# Antibody mutations against a PRD domain-containing protein

The target is a PRD domain-containing protein from *Loigolactobacillus rennini*.

Target sequence: MTNDDIMASPDIKKMIADAKYPSRTKQVFNFTLIEMKKKQLRPTHTQLLVLANHLSEMVTRSNEHQQLTAVDPKLFDQVSRSAMEIAEKVTNKIGDLAESEKYVLSIHFEAAKQKA

Starting antibody Fv, with heavy and light chains each numbered sequentially: VH: QVQLVQSGAEVKKPGSSVKVSCKASGGNFNYFAYSWVRQAPGQGLEWMGWIAPMFVTTNYAQKFQGRVIITADESSNTAYMELNSLKSEDTAVYYCAKGYVLYDSDSNNPRPTGFDIWGQGTMVTVSS VL: DIVLTQTPLSLPVSLGDQASISCRSSQSLLNSKGNNYLHWYLQKPGQSPKLLIYKASNRASGVPDRFSGSGSGTDFTLKISRVEAEDLGVYFCSQNLYSDSITFGAGTKLELK

Folding the sequences together gives this model.
Amino acid sequence: MTNDDIMASPDIKKMIADAKYPSRTKQVFNFTLIEMKKKQLRPTHTQLLVLANHLSEMVTRSNEHQQLTAVDPKLFDQVSRSAMEIAEKVTNKIGDLAESEKYVLSIHFEAAKQKA
Amino acid sequence: QVQLVQSGAEVKKPGSSVKVSCKASGGNFNYFAYSWVRQAPGQGLEWMGWIAPMFVTTNYAQKFQGRVIITADESSNTAYMELNSLKSEDTAVYYCAKGYVLYDSDSNNPRPTGFDIWGQGTMVTVSS
Amino acid sequence: DIVLTQTPLSLPVSLGDQASISCRSSQSLLNSKGNNYLHWYLQKPGQSPKLLIYKASNRASGVPDRFSGSGSGTDFTLKISRVEAEDLGVYFCSQNLYSDSITFGAGTKLELK
Repeated sequence: MTNDDIMASPDIKKMIADAKYPSRTKQVFNFTLIEMKKKQLRPTHTQLLVLANHLSEMVTRSNEHQQLTAVDPKLFDQVSRSAMEIAEKVTNKIGDLAESEKYVLSIHFEAAKQKA
Repeated sequence: QVQLVQSGAEVKKPGSSVKVSCKASGGNFNYFAYSWVRQAPGQGLEWMGWIAPMFVTTNYAQKFQGRVIITADESSNTAYMELNSLKSEDTAVYYCAKGYVLYDSDSNNPRPTGFDIWGQGTMVTVSS
Repeated sequence: DIVLTQTPLSLPVSLGDQASISCRSSQSLLNSKGNNYLHWYLQKPGQSPKLLIYKASNRASGVPDRFSGSGSGTDFTLKISRVEAEDLGVYFCSQNLYSDSITFGAGTKLELK
């Protein structure tokens, strides 16, 4: 399934359209799909819906200058380097986010490496 | 700081059901993994199951499969555990506990991390 | 189910003593990436359990450095270098190797002589 096929999906389009900041959420979601493809991740449709919703919340926190509560980074030591690298790039792309965001986001990419 | 506040003590008759609530505050409710762990009087800890709202995932310990229902309500930041067909041996303190979702390369199944925050516990007494 | 066997079940101490608690698993808790899915909790009288050590050797936030965890595979140890009054209570080990089976040891009661 190509990134264009994913972006054309009715429920993905609806999720993005329903986001508080749809244009920026779409941009961030597309960027994230590109980074996942570079690492050869093959997320399920359900995983993509969950991810899109989480990205919309991150965009909202960035735009509204809200900070996610701190997390203990050592709780995420089992997350692969490739998953954490994607999470860092996406968090930096959005910008104006707490460091904790990359740790919580990384779980999506680790899950996408493993079949549900 | 994340806090978990549970509903109050309950006294139940055998054959009935109980539903315990666990309200999360100070954090982002959907991003956590919520487990339920019970402790019968004078005994150790027994894990019952868990829910991860963000990943729409629920699993139950085999012993409780068919009797336990674990749910989450995002609008109220509250996780719930319902135990049906109560017996006297279900008398225990019921804890909710939070961690994060754990994935690793060895499993296709998510599971909770270690439980870094625990609720205060809810005493459920089952007596005839 | 994975059985966790704790020894001793009761550990009488004097304040200032070093204490050592063992947890043995019926099967290895080490995954293919070298993570040990073994954790330690303290339950003080009348309180909920609190996480002390996760993944065998990592101290949870706010846990004093007098607590240390070690071991790998099937054999794990929690050490307290200098027991203080607030350390008294029941210590549980726990494992989370499988998604539908999280288990605890029976507990070790750390108490004054």

Every structure and outcome here is a model's prediction, not an experimental measurement.

## Candidate 1

Q: Heavy Tyr31 lies against target His54, Arg61, Leu68 and Val104 and hydrogen-bonds to Glu57 and Arg61; heavy Leu102 meets target Gln78. With heavy Y31N and L102A, is the binder predicted to become less sticky?

A: Yes, it is predicted to be far less sticky, so the starting design remains the baseline. No reliable pose emerges. Both replacements are smaller and plausibly leave gaps.

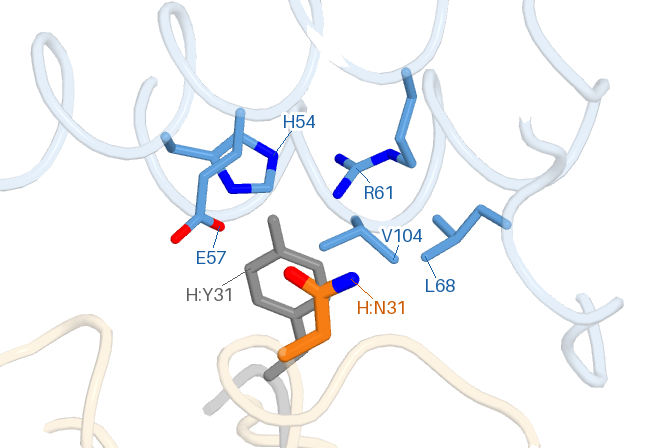
Heavy Y31N, old side chain gray and new orange, with target His54, Glu57, Arg61, Leu68 and Val104 in blue. Only one of the repeated predictions is pictured each time, with dashes for its possible hydrogen bonds; the description keeps to bonds found in a majority of the models.

## Candidate 2

Q: Heavy Tyr31 bonds to target Glu57 and Arg61, while heavy Phe55 rests on target Ile107 and His108. If the baseline acquires heavy Y31Q and F55Y, which way does modelled binding move?

A: Sharply downward, the model predicts. Heavy Gln31 only grazes target His54 and Val104, and heavy Tyr55 keeps target Ile107 but loses His108. Glutamine probably cannot replace a ring that both fills space and positions a hydroxyl.

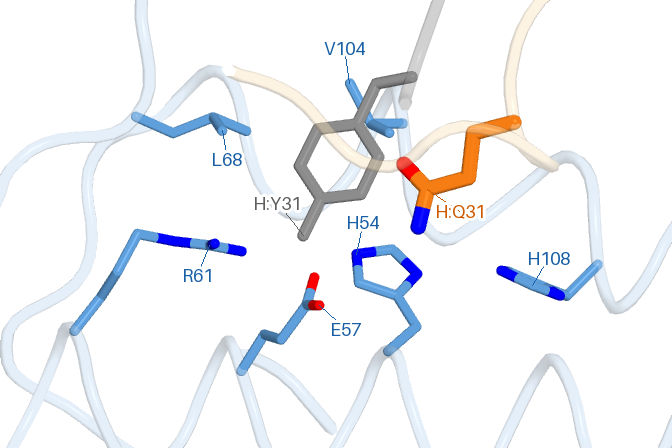
Heavy Y31Q among target His54, Glu57, Arg61, Leu68 and Val104.

## Candidate 3

Q: Heavy Met54 contacts target Val50, His54 and His108. Heavy Ser105 and Asn108 skim the area around target Gln114, and heavy Asn109 has no lasting contact. Would ordering heavy M54E, S105R, N108G and N109E be expected to give a better binder?

A: Yes, a better predicted binder, which becomes the baseline. Heavy Glu54 hydrogen-bonds to target His54 and His108, while heavy Arg105 forms a salt bridge with target Glu110. These pairings may outweigh repulsion from nearby target Glu57 and Lys113, though no mutation is tested alone.

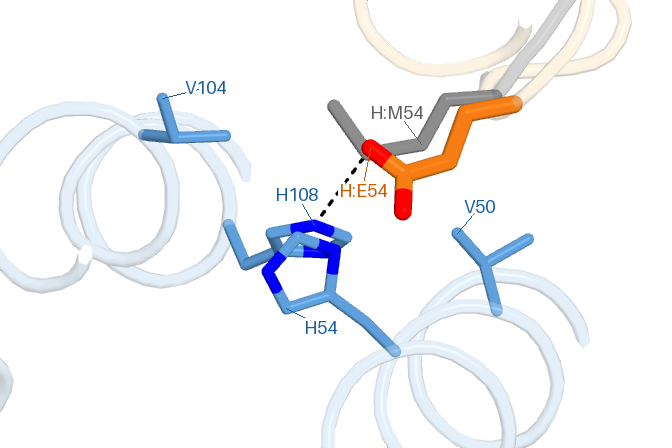
Heavy M54E beside target Val50, His54, Val104 and His108.

## Candidate 4

Q: Heavy Tyr100 covers target Val71, Leu75 and Phe76. Heavy Phe55 meets target Ile107 and His108, heavy Leu102 meets target Gln78, and heavy Gly108 brushes target Gln114. Is weaker binding predicted with heavy F55Y, Y100N, L102M and G108A?

A: Yes, much weaker binding is predicted. Heavy Tyr55 gains a hydrogen bond to the target's Val104 backbone, but heavy Asn100 and Met102 reach only target Leu75. Poorer coverage of that hydrophobic patch is a likely cost.

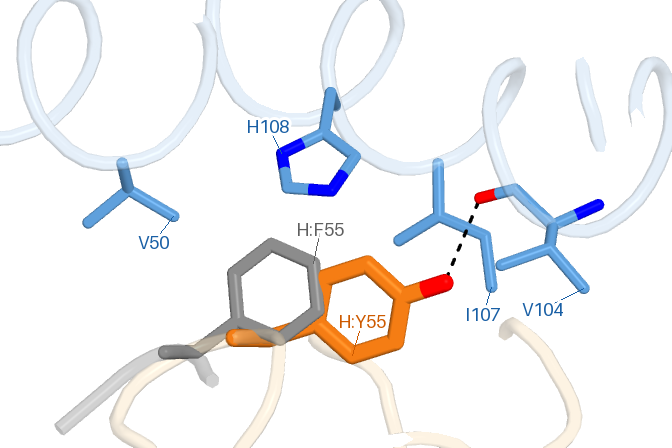
Heavy F55Y near target Val50, Val104, Ile107 and His108.

## Candidate 5

Q: Heavy Phe32, heavy Val56 and light Ser99 make no persistent target contact. What consequence do heavy F32Y, heavy V56L and light S99A have for computed binding?

A: Essentially none; predicted binding is about unchanged, and the baseline stays. Heavy Leu56 just reaches target Thr46 and the others remain unengaged, which probably explains the tolerance.

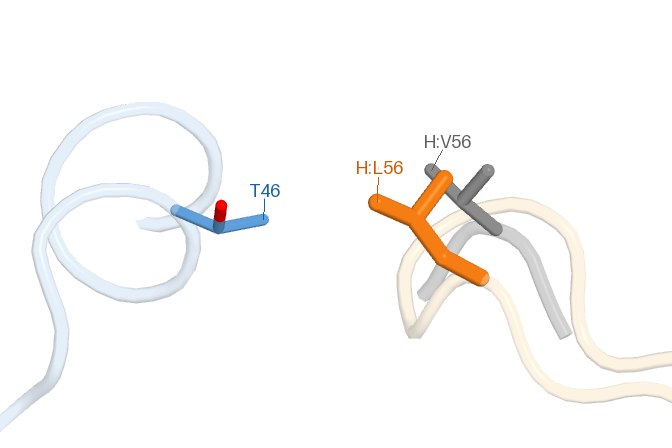
Heavy V56L with target Thr46.

## Candidate 6

Q: Heavy Tyr100 covers the hydrophobic patch, heavy Arg105 pairs with target Glu110, light Tyr37 hydrogen-bonds to target Gln78, and heavy Arg111 lacks a steady partner. Do heavy Y100E, R105E and R111I with light Y37W raise, lower or preserve modelled binding?

A: They greatly lower predicted binding, and the complex cannot be modelled confidently. Plausibly, heavy Glu100 puts charge against a nonpolar surface, while heavy Glu105 repels target Glu110.

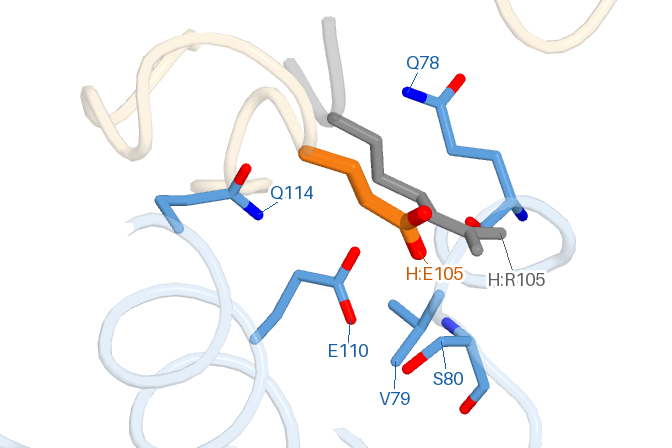
Heavy R105E laid onto the earlier design's pose, with target Gln78, Ser80, Glu110 and Gln114.

## Candidate 7

Q: Heavy Asn28 touches target Leu68, and heavy Tyr103 touches target Ile107 and Ala111. Light Tyr54 hydrogen-bonds to target Asp72 and leans on Lys74 and Leu75. With heavy N28F, heavy Y103I and light Y54V, is the binder expected to become less sticky?

A: No, it is modelled as about equally sticky, and the baseline stays. Heavy Phe28 spreads across target Arg61, Gln67, Leu68 and Thr69, heavy Ile103 adds target Glu110, and light Val54 keeps only target Leu75. Gains and losses may cancel.

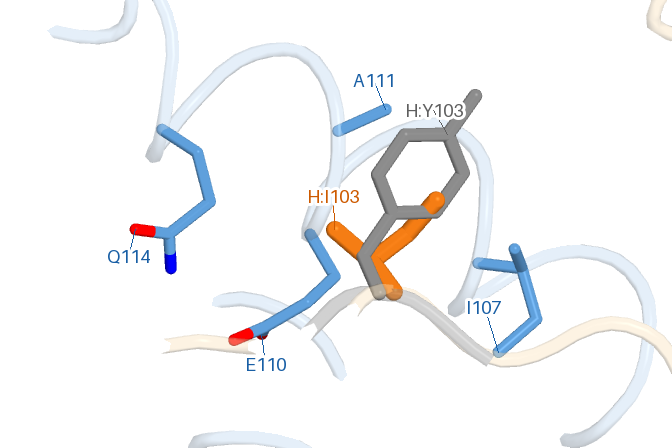
Heavy Y103I beside target Ile107, Glu110, Ala111 and Gln114.

## Candidate 8

Q: Heavy Gly26 bonds through its backbone to target Thr69, heavy Tyr31 bonds to target Glu57 and Arg61, and heavy Tyr103 contacts target Ile107 and Ala111. If the baseline acquires heavy G26P, Y31W and Y103W, where does computed binding move?

A: Far downward, by prediction. Heavy Pro26 loses the backbone bond, and heavy Trp103 trades target Ile107 for Glu110. Heavy Trp31 still packs broadly but bonds to target His54 in place of Glu57 and Arg61, suggesting that aromatic bulk alone may not suffice.

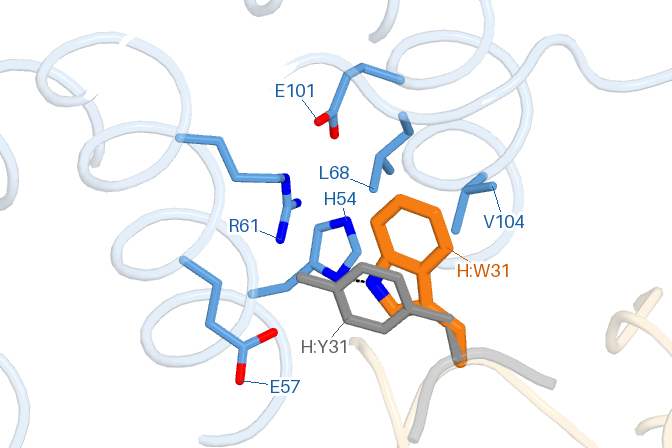
Heavy Y31W among target His54, Glu57, Arg61, Leu68, Glu101 and Val104.

## Candidate 9

Q: Heavy Ser107 and Pro112 have no stable target contact; light Tyr37 hydrogen-bonds to target Gln78. Would ordering heavy S107R, heavy P112V and light Y37W be expected to give a better binder?

A: Yes, the model predicts a better binder, and it becomes the baseline. Direct contacts explain little: heavy Arg107 grazes target Lys115, light Trp37 grazes target Gln78, and heavy Val112 stays unengaged. The loop may settle differently, since heavy Arg105 now meets target Lys113 and bonds to the Gln114 backbone.

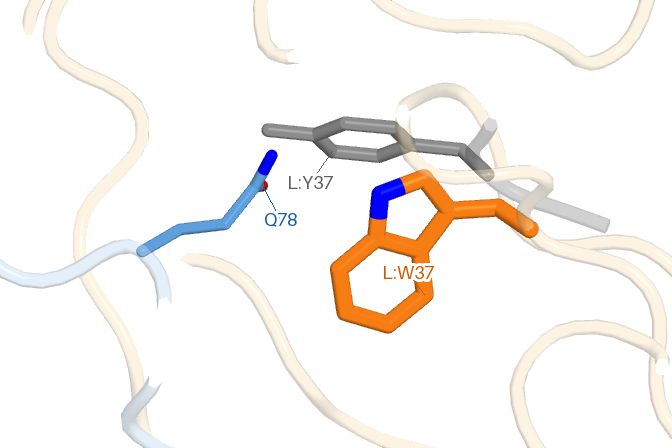
Light Y37W with target Gln78.

## Candidate 10

Q: Heavy Arg105 engages target Glu110, Lys113 and Gln114, and heavy Thr113 touches target Leu75. Light Asn31 and Tyr54 hydrogen-bond to target Gln78 and Asp72, respectively. What follows from heavy R105S and T113E with light N31Y and Y54F?

A: Predicted binding becomes weaker. Heavy Ser105 scarcely reaches target Glu110, light Tyr31 and Phe54 give up those hydrogen bonds, and heavy Glu113 sets a charge against target Leu75. Any of these could contribute.

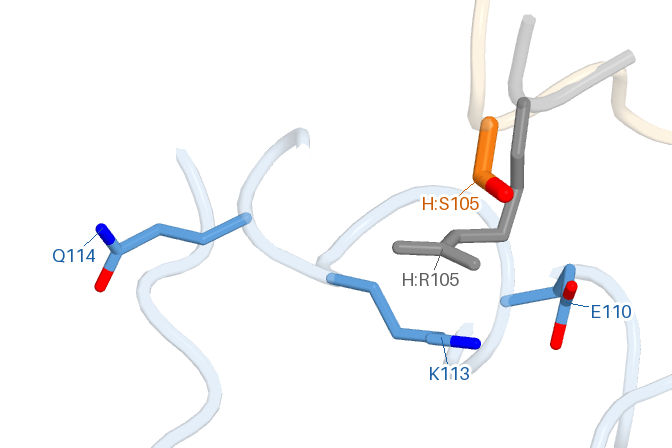
Heavy R105S near target Glu110, Lys113 and Gln114.

## Candidate 11

Q: Heavy Tyr100 covers the hydrophobic patch, heavy Arg105 contacts target Glu110, heavy Arg107 brushes target Lys115, and light Ser99 is unengaged. Would weaker binding be predicted for heavy Y100E, R105S and R107G with light S99A?

A: Yes, far weaker binding is predicted, and no trustworthy pose results. Candidate 6 shares heavy Y100E and behaves alike, suggesting that the patch disfavors charge.

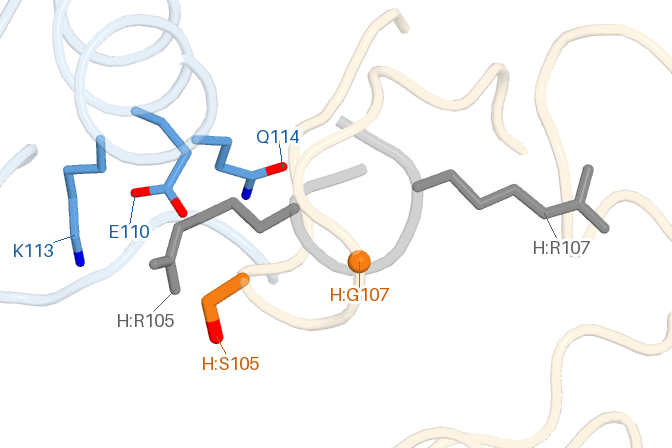
Heavy R105S and R107G with target Glu110, Lys113 and Gln114.

## Candidate 12

Q: Heavy Tyr31 packs and hydrogen-bonds around target Arg61, while heavy Val101 skims target Phe76 and Ile107. What consequence do heavy Y31M and V101S have?

A: Computed binding becomes much weaker. Heavy Met31 keeps target Leu68 and Val104 but loses His54, Glu57 and Arg61; heavy Ser101 only brushes target Ile107. Methionine apparently satisfies just the nonpolar side of tyrosine's site.

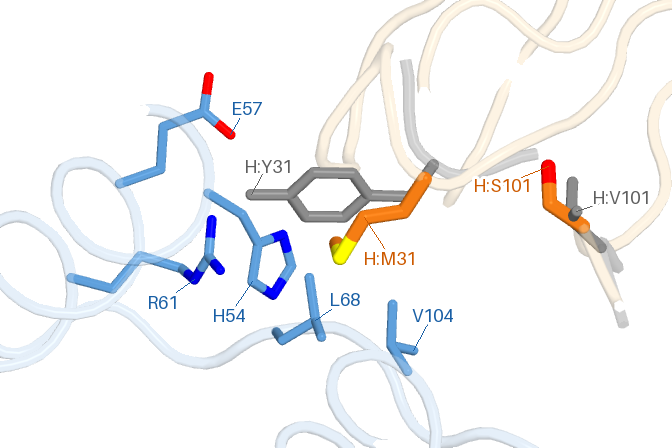
Heavy Y31M and V101S with target His54, Glu57, Arg61, Leu68 and Val104.

## Candidate 13

Q: Heavy Glu54 bonds to target His54 and His108, heavy Tyr100 covers the hydrophobic patch, heavy Arg105 engages target Glu110 and Gln114, and light Asn35 bonds to target Gln78. Do heavy E54Q, Y100G and R105G with light N35S raise, lower or preserve predicted binding?

A: They lower it steeply in the model. Heavy Gln54 and light Ser35 retain the hydrogen bonds, whereas the glycines lose nearly all contact, making those missing side chains the likelier cause.

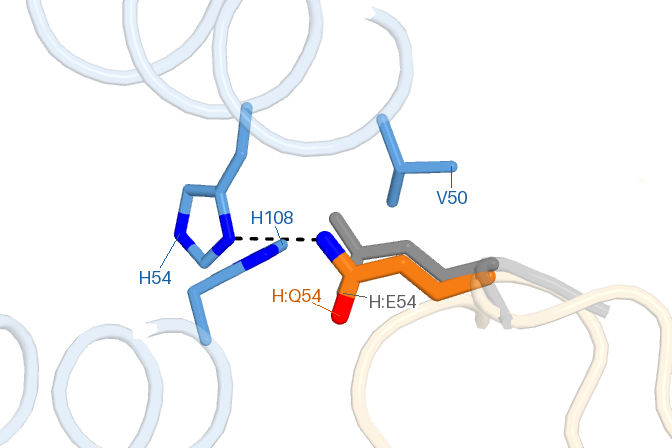
Heavy E54Q beside target Val50, His54 and His108.

## Candidate 14

Q: Heavy Tyr31 bonds to target Glu57 and Arg61, heavy Glu54 to target His54 and His108, and heavy Arg105 to target Gln114; light Asn58 grazes target Lys74. With heavy Y31D, E54M and R105S plus light N58D, is the binder expected to become less sticky?

A: Yes, it is predicted to be less sticky. Heavy Asp31 keeps only target Val104, and heavy Met54 lies on target Ile107 and His108 without hydrogen bonds. Light Asp58 changes little. A bond from heavy Ser105 to target Glu110 seemingly cannot cover the losses.

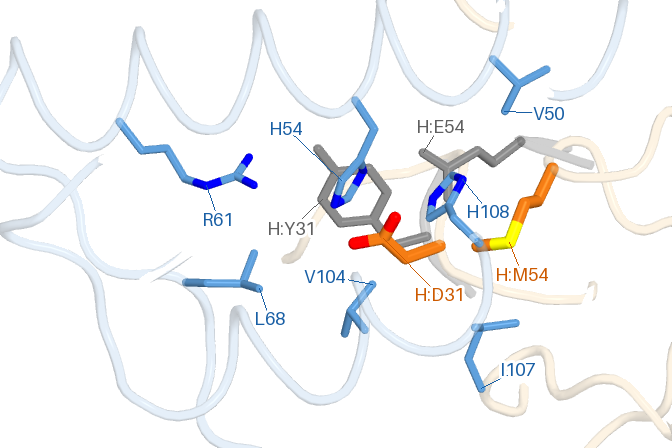
Heavy Y31D and E54M with target His54, Arg61, Val104, Ile107 and His108.

## Candidate 15

Q: Neither heavy Pro110 nor heavy Arg111 contacts the target consistently. If the baseline acquires heavy P110Y and R111I, which way does computed binding move?

A: Upward, the model predicts, and both mutations are kept. Heavy Tyr110 settles on target Ile107 and Ala111, heavy Ile111 brushes target Gln78, and heavy Arg105 regains its salt bridge with target Glu110. Added nonpolar burial is a plausible reason, though the mutations are not separated.

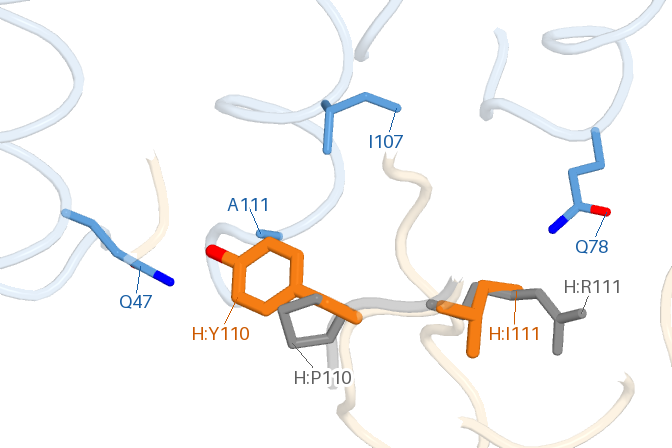
Heavy P110Y and R111I with target Gln47, Gln78, Ile107 and Ala111.

## The final design and what the target favors

Candidate 15 is the overall best and is predicted to bind far better than the start. It carries heavy M54E, S105R, S107R, N108G, N109E, P110Y, R111I and P112V, plus light Y37W.

Final sequence: VH: QVQLVQSGAEVKKPGSSVKVSCKASGGNFNYFAYSWVRQAPGQGLEWMGWIAPEFVTTNYAQKFQGRVIITADESSNTAYMELNSLKSEDTAVYYCAKGYVLYDRDRGEYIVTGFDIWGQGTMVTVSS VL: DIVLTQTPLSLPVSLGDQASISCRSSQSLLNSKGNNWLHWYLQKPGQSPKLLIYKASNRASGVPDRFSGSGSGTDFTLKISRVEAEDLGVYFCSQNLYSDSITFGAGTKLELK

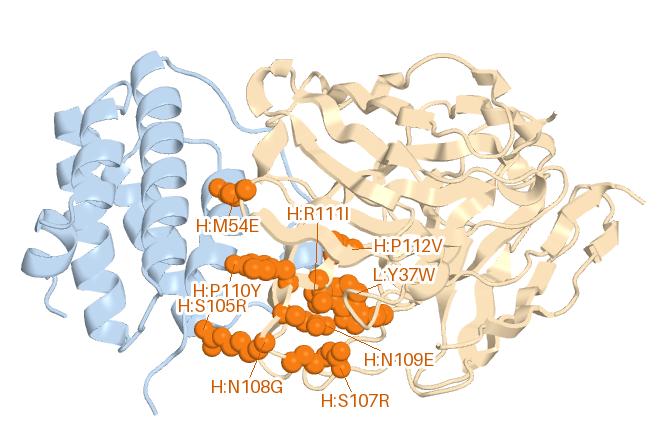
The final complex, target pale blue and binder pale orange, with side chains that differ from the start as orange spheres.

Every candidate combines mutations, so preferences at single positions are inferences. The predictions most consistently favor two tyrosines. Heavy Tyr31 offers a ring to target His54, Leu68 and Val104 and hydrogen bonds to Glu57 and Arg61. Heavy Tyr100 covers target Val71, Leu75 and Phe76.

They also favor a hydrogen-bond acceptor such as glutamate at heavy 54, facing target His54 and His108, and arginine at heavy 105, facing target Glu110. Aromatic rings suit the surface around target Ile107, with phenylalanine at heavy 55 and tyrosine at heavy 110. Light Asn31, Tyr54 and Lys55 add polar contacts to target Gln78, Asp72 and Asp77, respectively, although light 54 and heavy 103 tolerate aliphatic replacements alongside heavy N28F.

The predictions argue against replacing heavy Tyr31, even with tryptophan, putting small or charged residues at heavy 100, and shortening heavy Arg105 or reversing its charge.